Substitutions in a nanobody against an HMA domain-containing protein

The target was an HMA domain-containing protein from Flavobacteriaceae, possibly a single domain of it: MILVFKTNIFKQLEFHVKALLYSLKNISTIDFDFEDCDKILRVEATEDLSSEIELLLNSKGFYCKELE

The starting nanobody, numbered sequentially rather than by an antibody scheme: QWQLVESGGGLVQAGGSLRLSCTASGFSVSIATEGWYRQTAGNEREWVAAITSDGGGGYADSVKGRFTISRDNAKNTVYLQMNSLKPEDTAVYYCAALDEARAGSPDAETYWGQGTPVTVSS

Co-folded model of the target and the binder:
Amino acid sequence: MILVFKTNIFKQLEFHVKALLYSLKNISTIDFDFEDCDKILRVEATEDLSSEIELLLNSKGFYCKELE
Amino acid sequence: QWQLVESGGGLVQAGGSLRLSCTASGFSVSIATEGWYRQTAGNEREWVAAITSDGGGGYADSVKGRFTISRDNAKNTVYLQMNSLKPEDTAVYYCAALDEARAGSPDAETYWGQGTPVTVSS
């Protein structure tokens, strides 16, 4: 399933955020859209990890909120 | 200055193994997130693996079970053990590092090595 988030994550932070997220199990793909004004994060996962992703990233000082 | 030097690349037959090394200077690998990317000509750089300062991290799905990232703080070095290599693993491999203390700051920087080429022949 594809999870989509609005963030404040800039390009230089990409691999750090990927490392954080891949520590969660059942994530297969992580994609950023740094050109979007909302700094969109797309996560492909086998289950709904929306709350876990938000909590993890917010705890590290990033804004992260699921779209819809 | 933060510097990263990769080594261990080369030519290997399919099914073979290589170990890449990334030695840091100017900082301790113990305070940083370190990772590996790879790039083929004409394509975007692909994330391969990363390890955080507390030992977390992960792997791209395409390398899971074949590649292992590790860190030796005493040698100030991060390794990528690549097993069961396939021709599609052919790329230039780049080491990267980020100071975790600055990660939430607008002036955070990612530091890159110059790359080490890996060729996997069939």

All structures, and all judgments of whether a substitution strengthened, weakened or preserved binding, were computed rather than measured.

Following p.Leu98Asn/p.Thr110Tyr, the nanobody was predicted to bind more weakly than the starting design, which remained the running best. In CDR3, Leu98 had rested against target Leu13, Phe15 and His16, while Thr110 had met Phe15 and hydrogen-bonded to the target backbone at Gln12. The variant could not be placed reliably. A polar amide is probably a poor replacement for leucine on this largely hydrophobic patch, but the bulky tyrosine could equally have been responsible.

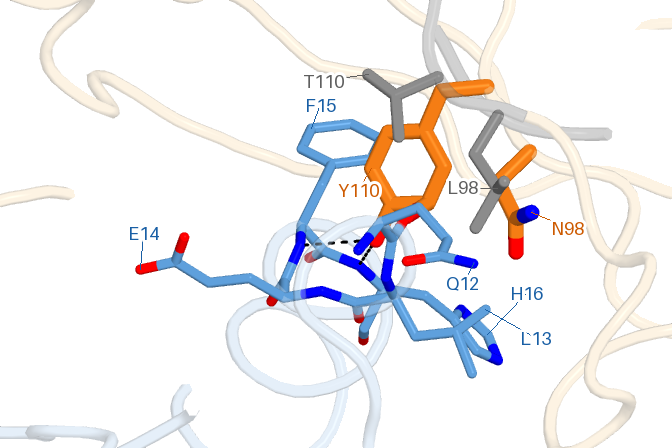
The p.Leu98Asn/p.Thr110Tyr substitutions, with old side chains in gray, new ones in orange, and target residues Gln12 to His16 in blue. The close-ups each come from a single predicted structure, whose polar contacts are dashed; some don't hold up in repeat predictions, and the text doesn't count them.

The next trial was p.Ala50Tyr/p.Gly58Asn: a worse binder in the prediction. These small CDR2 residues had only grazed the target, Ala50 at its Ala19 and Gly58 at its Tyr22. No dependable binding mode emerged afterward. Slight contact need not mean spare room, and either larger side chain may have crowded the target helix.

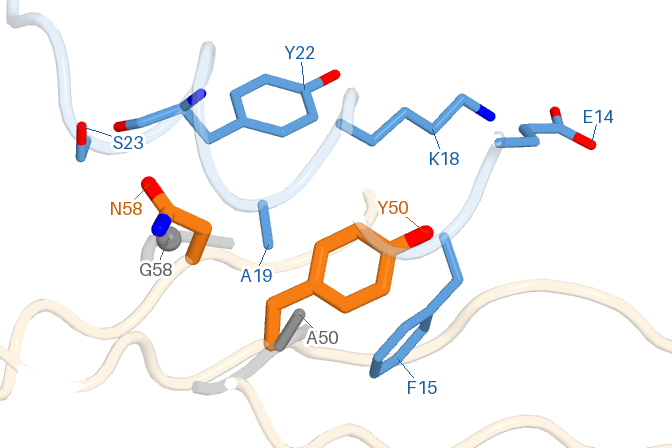
The p.Ala50Tyr/p.Gly58Asn substitutions near target Phe15, Lys18, Ala19 and Tyr22.

When the binder took on p.Tyr59His, the computed result was essentially no change in binding, and the substitution was not kept. The CDR2 tyrosine had only brushed target Tyr22, and histidine did the same, as one might expect when exchanging rings at the edge of an interface.

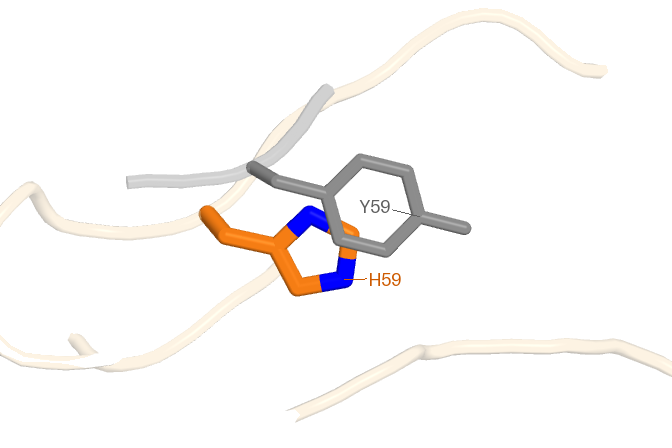
The p.Tyr59His substitution, with no target residue near enough to be drawn.

Following p.Gly56Ala/p.Gly58Tyr, modelled binding was weaker. The two CDR2 glycines had made glancing contact with target Ser23 and Tyr22, respectively, and the variant's position on the target was uncertain. Glycine allows close approach and backbone angles that other residues disfavor, and either property might have been lost here.

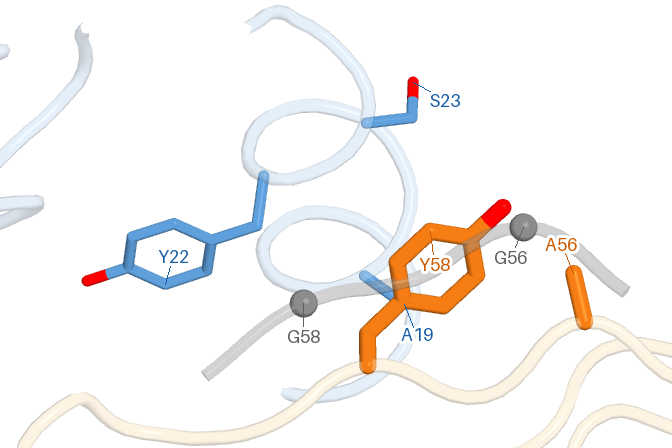
The p.Gly56Ala/p.Gly58Tyr substitutions beside target Ala19, Tyr22 and Ser23.

Then came p.Thr33Ile/p.Thr110Asp: a poorer predicted binder. Thr33 in CDR1 had lain against target Phe15 and His16 and hydrogen-bonded to the histidine, which an isoleucine side chain cannot do. Aspartate, meanwhile, put a charge where binder Thr110 had met target Phe15 and the Gln12 backbone. Both were plausible costs, but the trial did not separate them and gave no trustworthy complex.

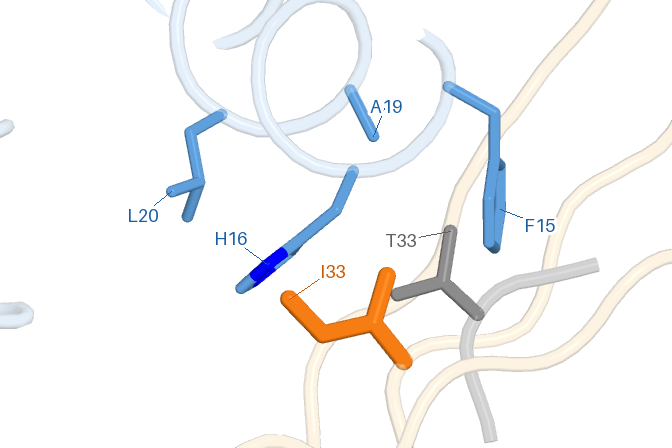
The p.Thr33Ile substitution with target Phe15, His16, Ala19 and Leu20.

When the binder took on p.Glu34Met/p.Tyr59His, the result was a predicted improvement, and this variant became the running best. Met34 in CDR1 only skimmed target Phe15, as the glutamate had, and His59 kept no consistent target contact. Elsewhere, framework Tyr37 gained a hydrogen bond to target Glu14. Because p.Tyr59His alone had been neutral, the methionine was the likelier contributor. Its direct contacts did not explain the gain, though a hydrophobic residue there may have better supported the nanobody's own fold.

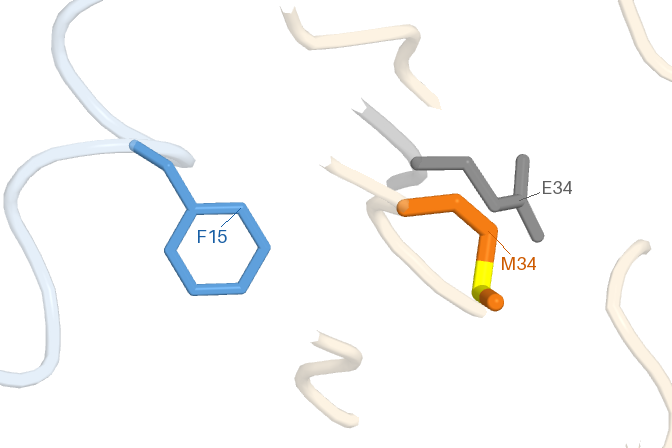
The p.Glu34Met substitution and target Phe15.

Following p.Ile51Leu/p.Gly58His, the nanobody was expected to bind far more weakly than the new running best. In CDR2, Ile51 had been marginally in touch with target Ala19, and Gly58 with target Tyr22. The variant found no convincing placement. Once again a loss accompanied a side chain at binder position 58, although the different branching of leucine could also have disturbed the loop.

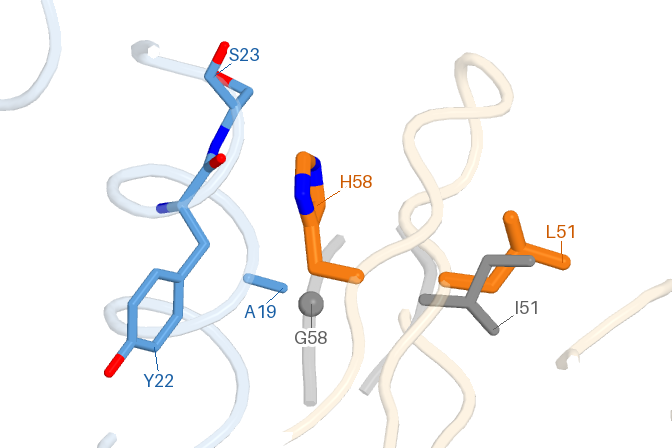
The p.Ile51Leu/p.Gly58His substitutions near target Ala19, Tyr22 and Ser23.

Next was p.Gly56Glu/p.Gly104Glu: no real change in computed binding, so neither was carried forward. In CDR2, Glu56 formed a salt bridge with target Lys60, where glycine had only grazed target Ala19 and Ser23. In CDR3, Glu104 stayed peripheral, like the glycine before it. Binder Asp54 also paired with Lys60, framework Trp47 hydrogen-bonded to the target's Phe15 backbone, and framework Asp61 settled against target Ser28. However, binder Tyr37 lost its hydrogen bonds to target Glu14 and the Phe15 backbone, and binder Glu44 lost its salt bridge to target Lys11. The gains and losses apparently cancelled.

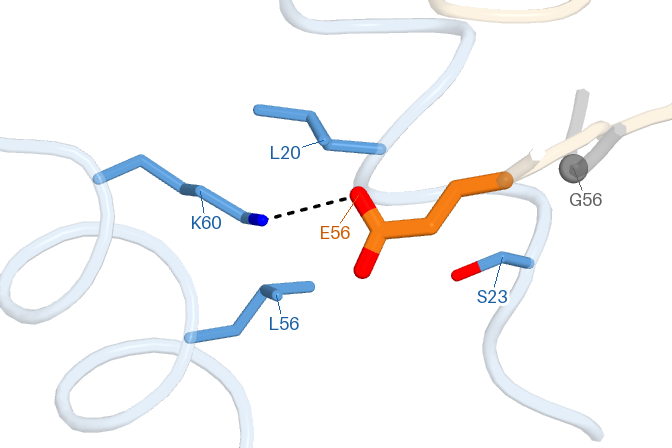
The p.Gly56Glu substitution with target Leu20, Ser23, Leu56 and Lys60.

When the binder acquired p.Gly57Ile, predicted binding improved, and the substitution joined the running best. The backbone of this CDR2 glycine had hydrogen-bonded to target Ser23. Isoleucine gave up that bond for light contact with target Ala19, Tyr22 and Ser23. Binder Thr52 now reached target Leu20, while binder Ala103 lost its packing against target His16. The gain belonged to this one substitution, but its cause was less clear. Perhaps the branched side chain steadied the loop in a better position along the helix.

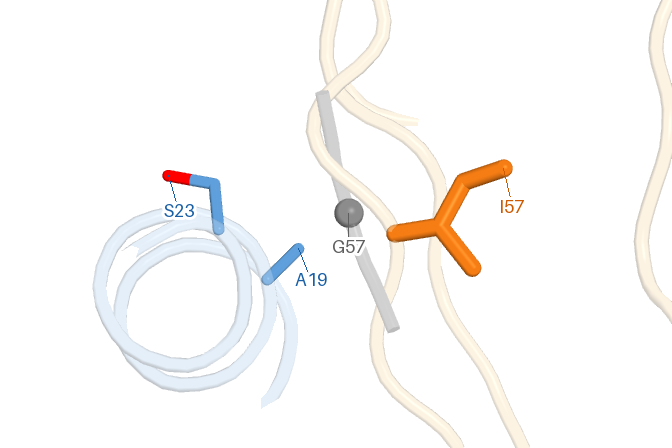
The p.Gly57Ile substitution beside target Ala19 and Ser23.

Following p.Thr33Gln/p.Thr52Ile, modelled binding was far weaker, with no well-defined complex. Binder Thr33 had engaged target Phe15 and His16, and Thr52 in CDR2 had sat against target Ala19 and Leu20. Glutamine can form hydrogen bonds, but may have been too long to reproduce the one to His16, and isoleucine added bulk at a site already in contact. Either could have spoiled a close fit.

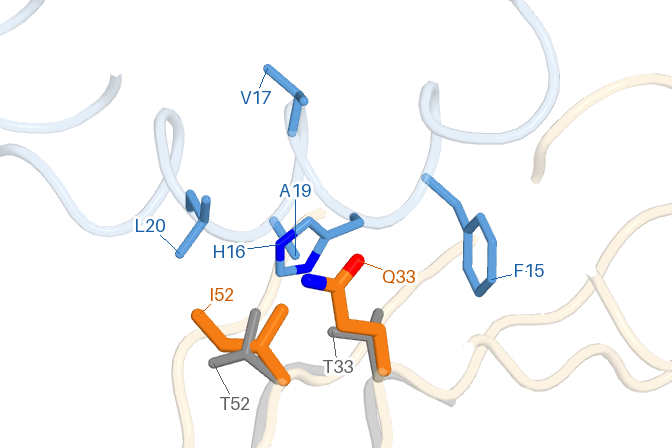
The p.Thr33Gln/p.Thr52Ile variant laid onto the earlier design's pose, with target Phe15, His16, Ala19 and Leu20.

The run moved to p.Gly56Ile/p.Gly104Ala: a better predicted binder, and the new running best. Where binder Gly56 had merely brushed target Ala19 and Ser23, isoleucine nestled against target Leu20. Binder Ala104 made no persistent contact, losing the glycine's faint ones with target Lys60, Gly61 and Phe62. Framework Trp47 gained a hydrogen bond to the target's Phe15 backbone and contact with its Ala19, and binder Thr52 shifted from Ala19 to His16. The polar links from binder Tyr37 and Glu44 to target Glu14 and Lys11 were lost. Covering the hydrophobic Leu20 was the most appealing explanation, though neither substitution was tested alone.

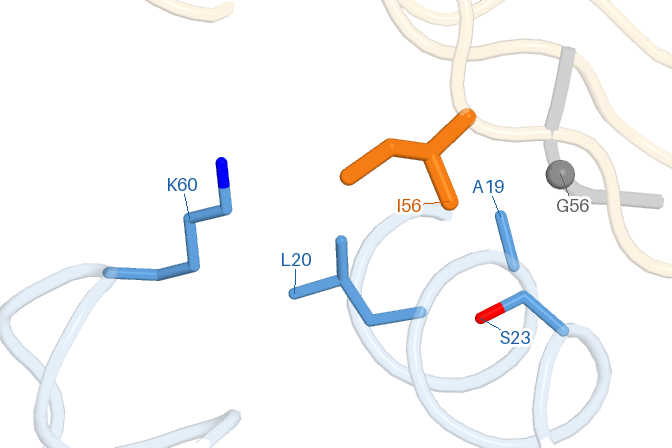
The p.Gly56Ile substitution with target Ala19, Leu20, Ser23 and Lys60.

When the binder took on p.Ala97Leu, the result was a computed weakening of binding. At the base of CDR3, alanine and leucine each only skimmed target Phe15, so the contacts did not account for the loss. The larger side chain may have strained the nanobody's own packing.

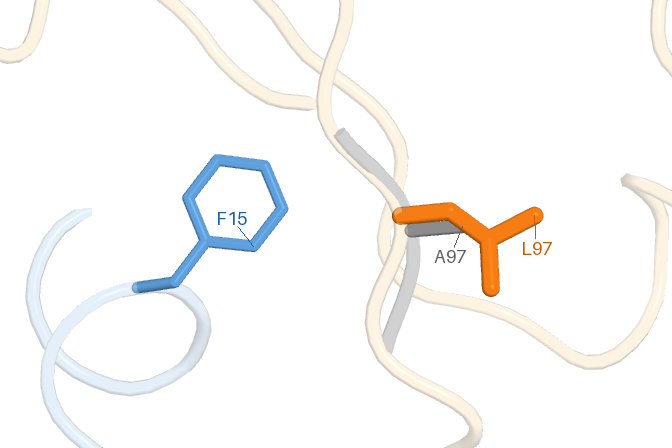
The p.Ala97Leu substitution and target Phe15.

Following p.Asp54Gly, the nanobody was predicted to bind less strongly. In the running best, this CDR2 aspartate formed a salt bridge with target Lys60, whereas glycine had no lasting contact with the target. Losing the charge pair was the simplest explanation, possibly compounded by a more flexible loop.

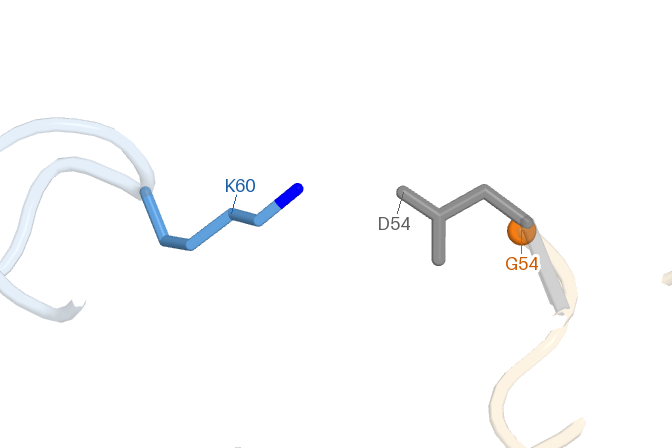
The p.Asp54Gly substitution and target Lys60.

Then came p.Gly58Asn on its own: a far worse binder in the model. Binder Gly58 had lain lightly against target Ala19, Tyr22 and Ser23, and with asparagine the nanobody could no longer be positioned with any certainty. This isolated a position that had previously changed only in pairs. Losses with asparagine, tyrosine and histidine all fitted the idea that there was no room for such side chains, or that the backbone needed glycine.

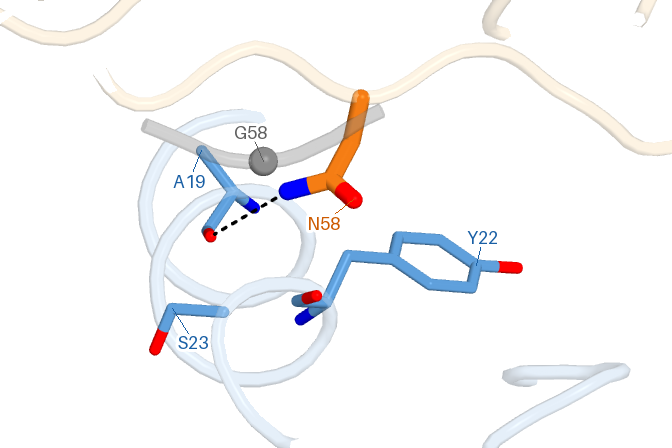
The p.Gly58Asn substitution beside target Ala19, Tyr22 and Ser23.

When the binder acquired p.His59Val/p.Glu100Leu, expected binding stayed about the same, and the running best stood. Binder His59 grazed target Tyr22 in this background, and so did valine. In CDR3, Leu100 leaned on target His16 as glutamate had, and Leu98 picked up contact with target Leu13. That suggested that position 100 contributed through its carbon chain more than its charge.

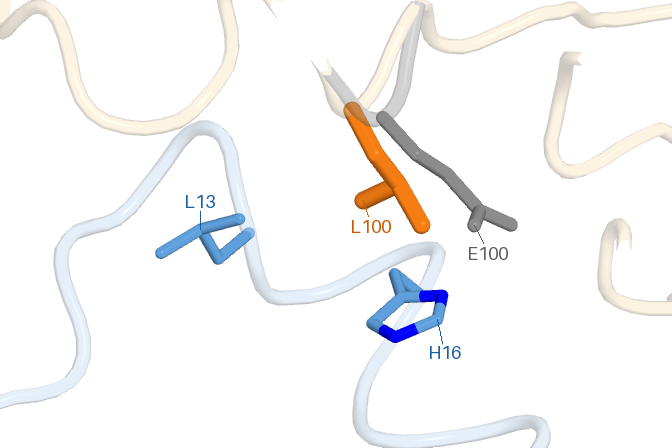
The p.Glu100Leu substitution with target Leu13 and His16.

Following p.Gly35Thr/p.Ala50Met, predicted binding fell sharply, and no reliable arrangement of the complex remained. Gly35 in CDR1 had just reached target Phe15, and binder Ala50 by now sat snugly against that residue. Their small size probably left a hollow for the phenyl ring, which threonine or methionine could have filled.

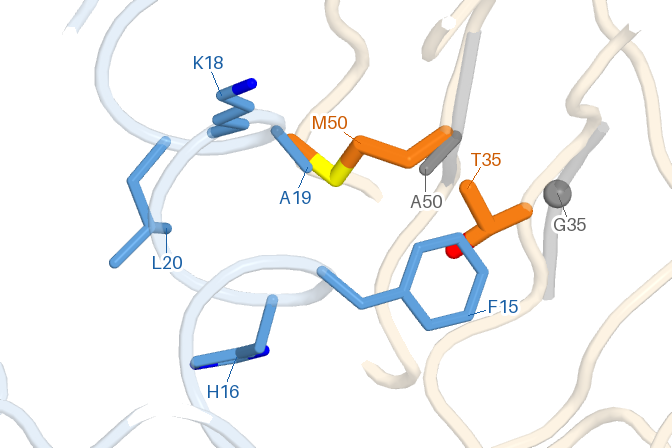
The p.Gly35Thr/p.Ala50Met variant laid onto the earlier design's pose, with target Phe15, His16, Lys18 and Ala19.

Next was p.Ala50Tyr/p.Thr52Ile: a much worse predicted binder. In the running best, Ala50 met target Phe15 and Thr52 met target His16, but the variant's binding mode was unresolved. Crowding against the helix would fit every enlargement tried at these two positions, although neither was ever changed alone.

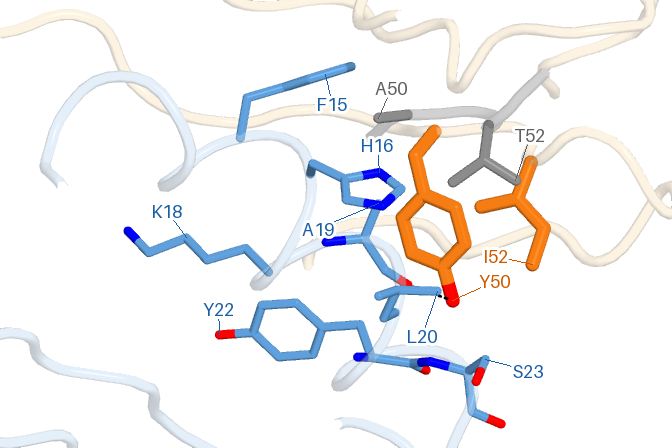
The p.Ala50Tyr/p.Thr52Ile substitutions near target Phe15, His16, Ala19 and Tyr22.

The best design overall carried p.Glu34Met/p.Gly56Ile/p.Gly57Ile/p.Tyr59His/p.Gly104Ala, had a confidently modelled interface, and was predicted to bind far better than the start: QWQLVESGGGLVQAGGSLRLSCTASGFSVSIATMGWYRQTAGNEREWVAAITSDGIIGHADSVKGRFTISRDNAKNTVYLQMNSLKPEDTAVYYCAALDEARAASPDAETYWGQGTPVTVSS

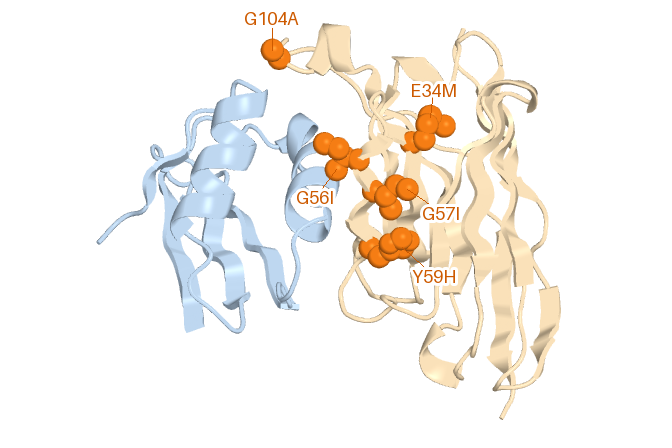
The whole final complex, with the target in pale blue, the binder in pale orange, and side chains that differ from the start as orange spheres.

The predictions favored a binder that fitted closely around the target's helical Phe15 and His16. In the best design, binder Thr33, Tyr37, Trp47, Ala50, Ala96 and Leu98 surrounded Phe15 with mostly aromatic and aliphatic surface. Trp47 also hydrogen-bonded to that residue's backbone and covered target Lys18, Ala19 and Tyr22. Target His16 was met by binder Thr33, which supplied a hydrogen bond, and by Thr52 and Glu100. Around the edges, binder Ala103 met target Leu13, binder Asp61 met target Ser28, and the backbone of binder Ser105 hydrogen-bonded to target Gln12.

Beyond that core, the predictions favored an acidic residue at binder position 54 for target Lys60, isoleucine at 57 and, on the evidence of paired substitutions, methionine at 34 and isoleucine at 56 against target Leu20. Binder positions 59, 100 and 104 appeared tolerant, and extra salt bridges brought no net benefit when other polar contacts were lost. The clearest things to avoid in the binder were replacing Gly58, removing the Asp54 side chain and enlarging Ala97. Paired trials also argued, less decisively, for keeping Gly35 and Ala50 small, Leu98 hydrophobic, and threonine at 33, 52 and 110.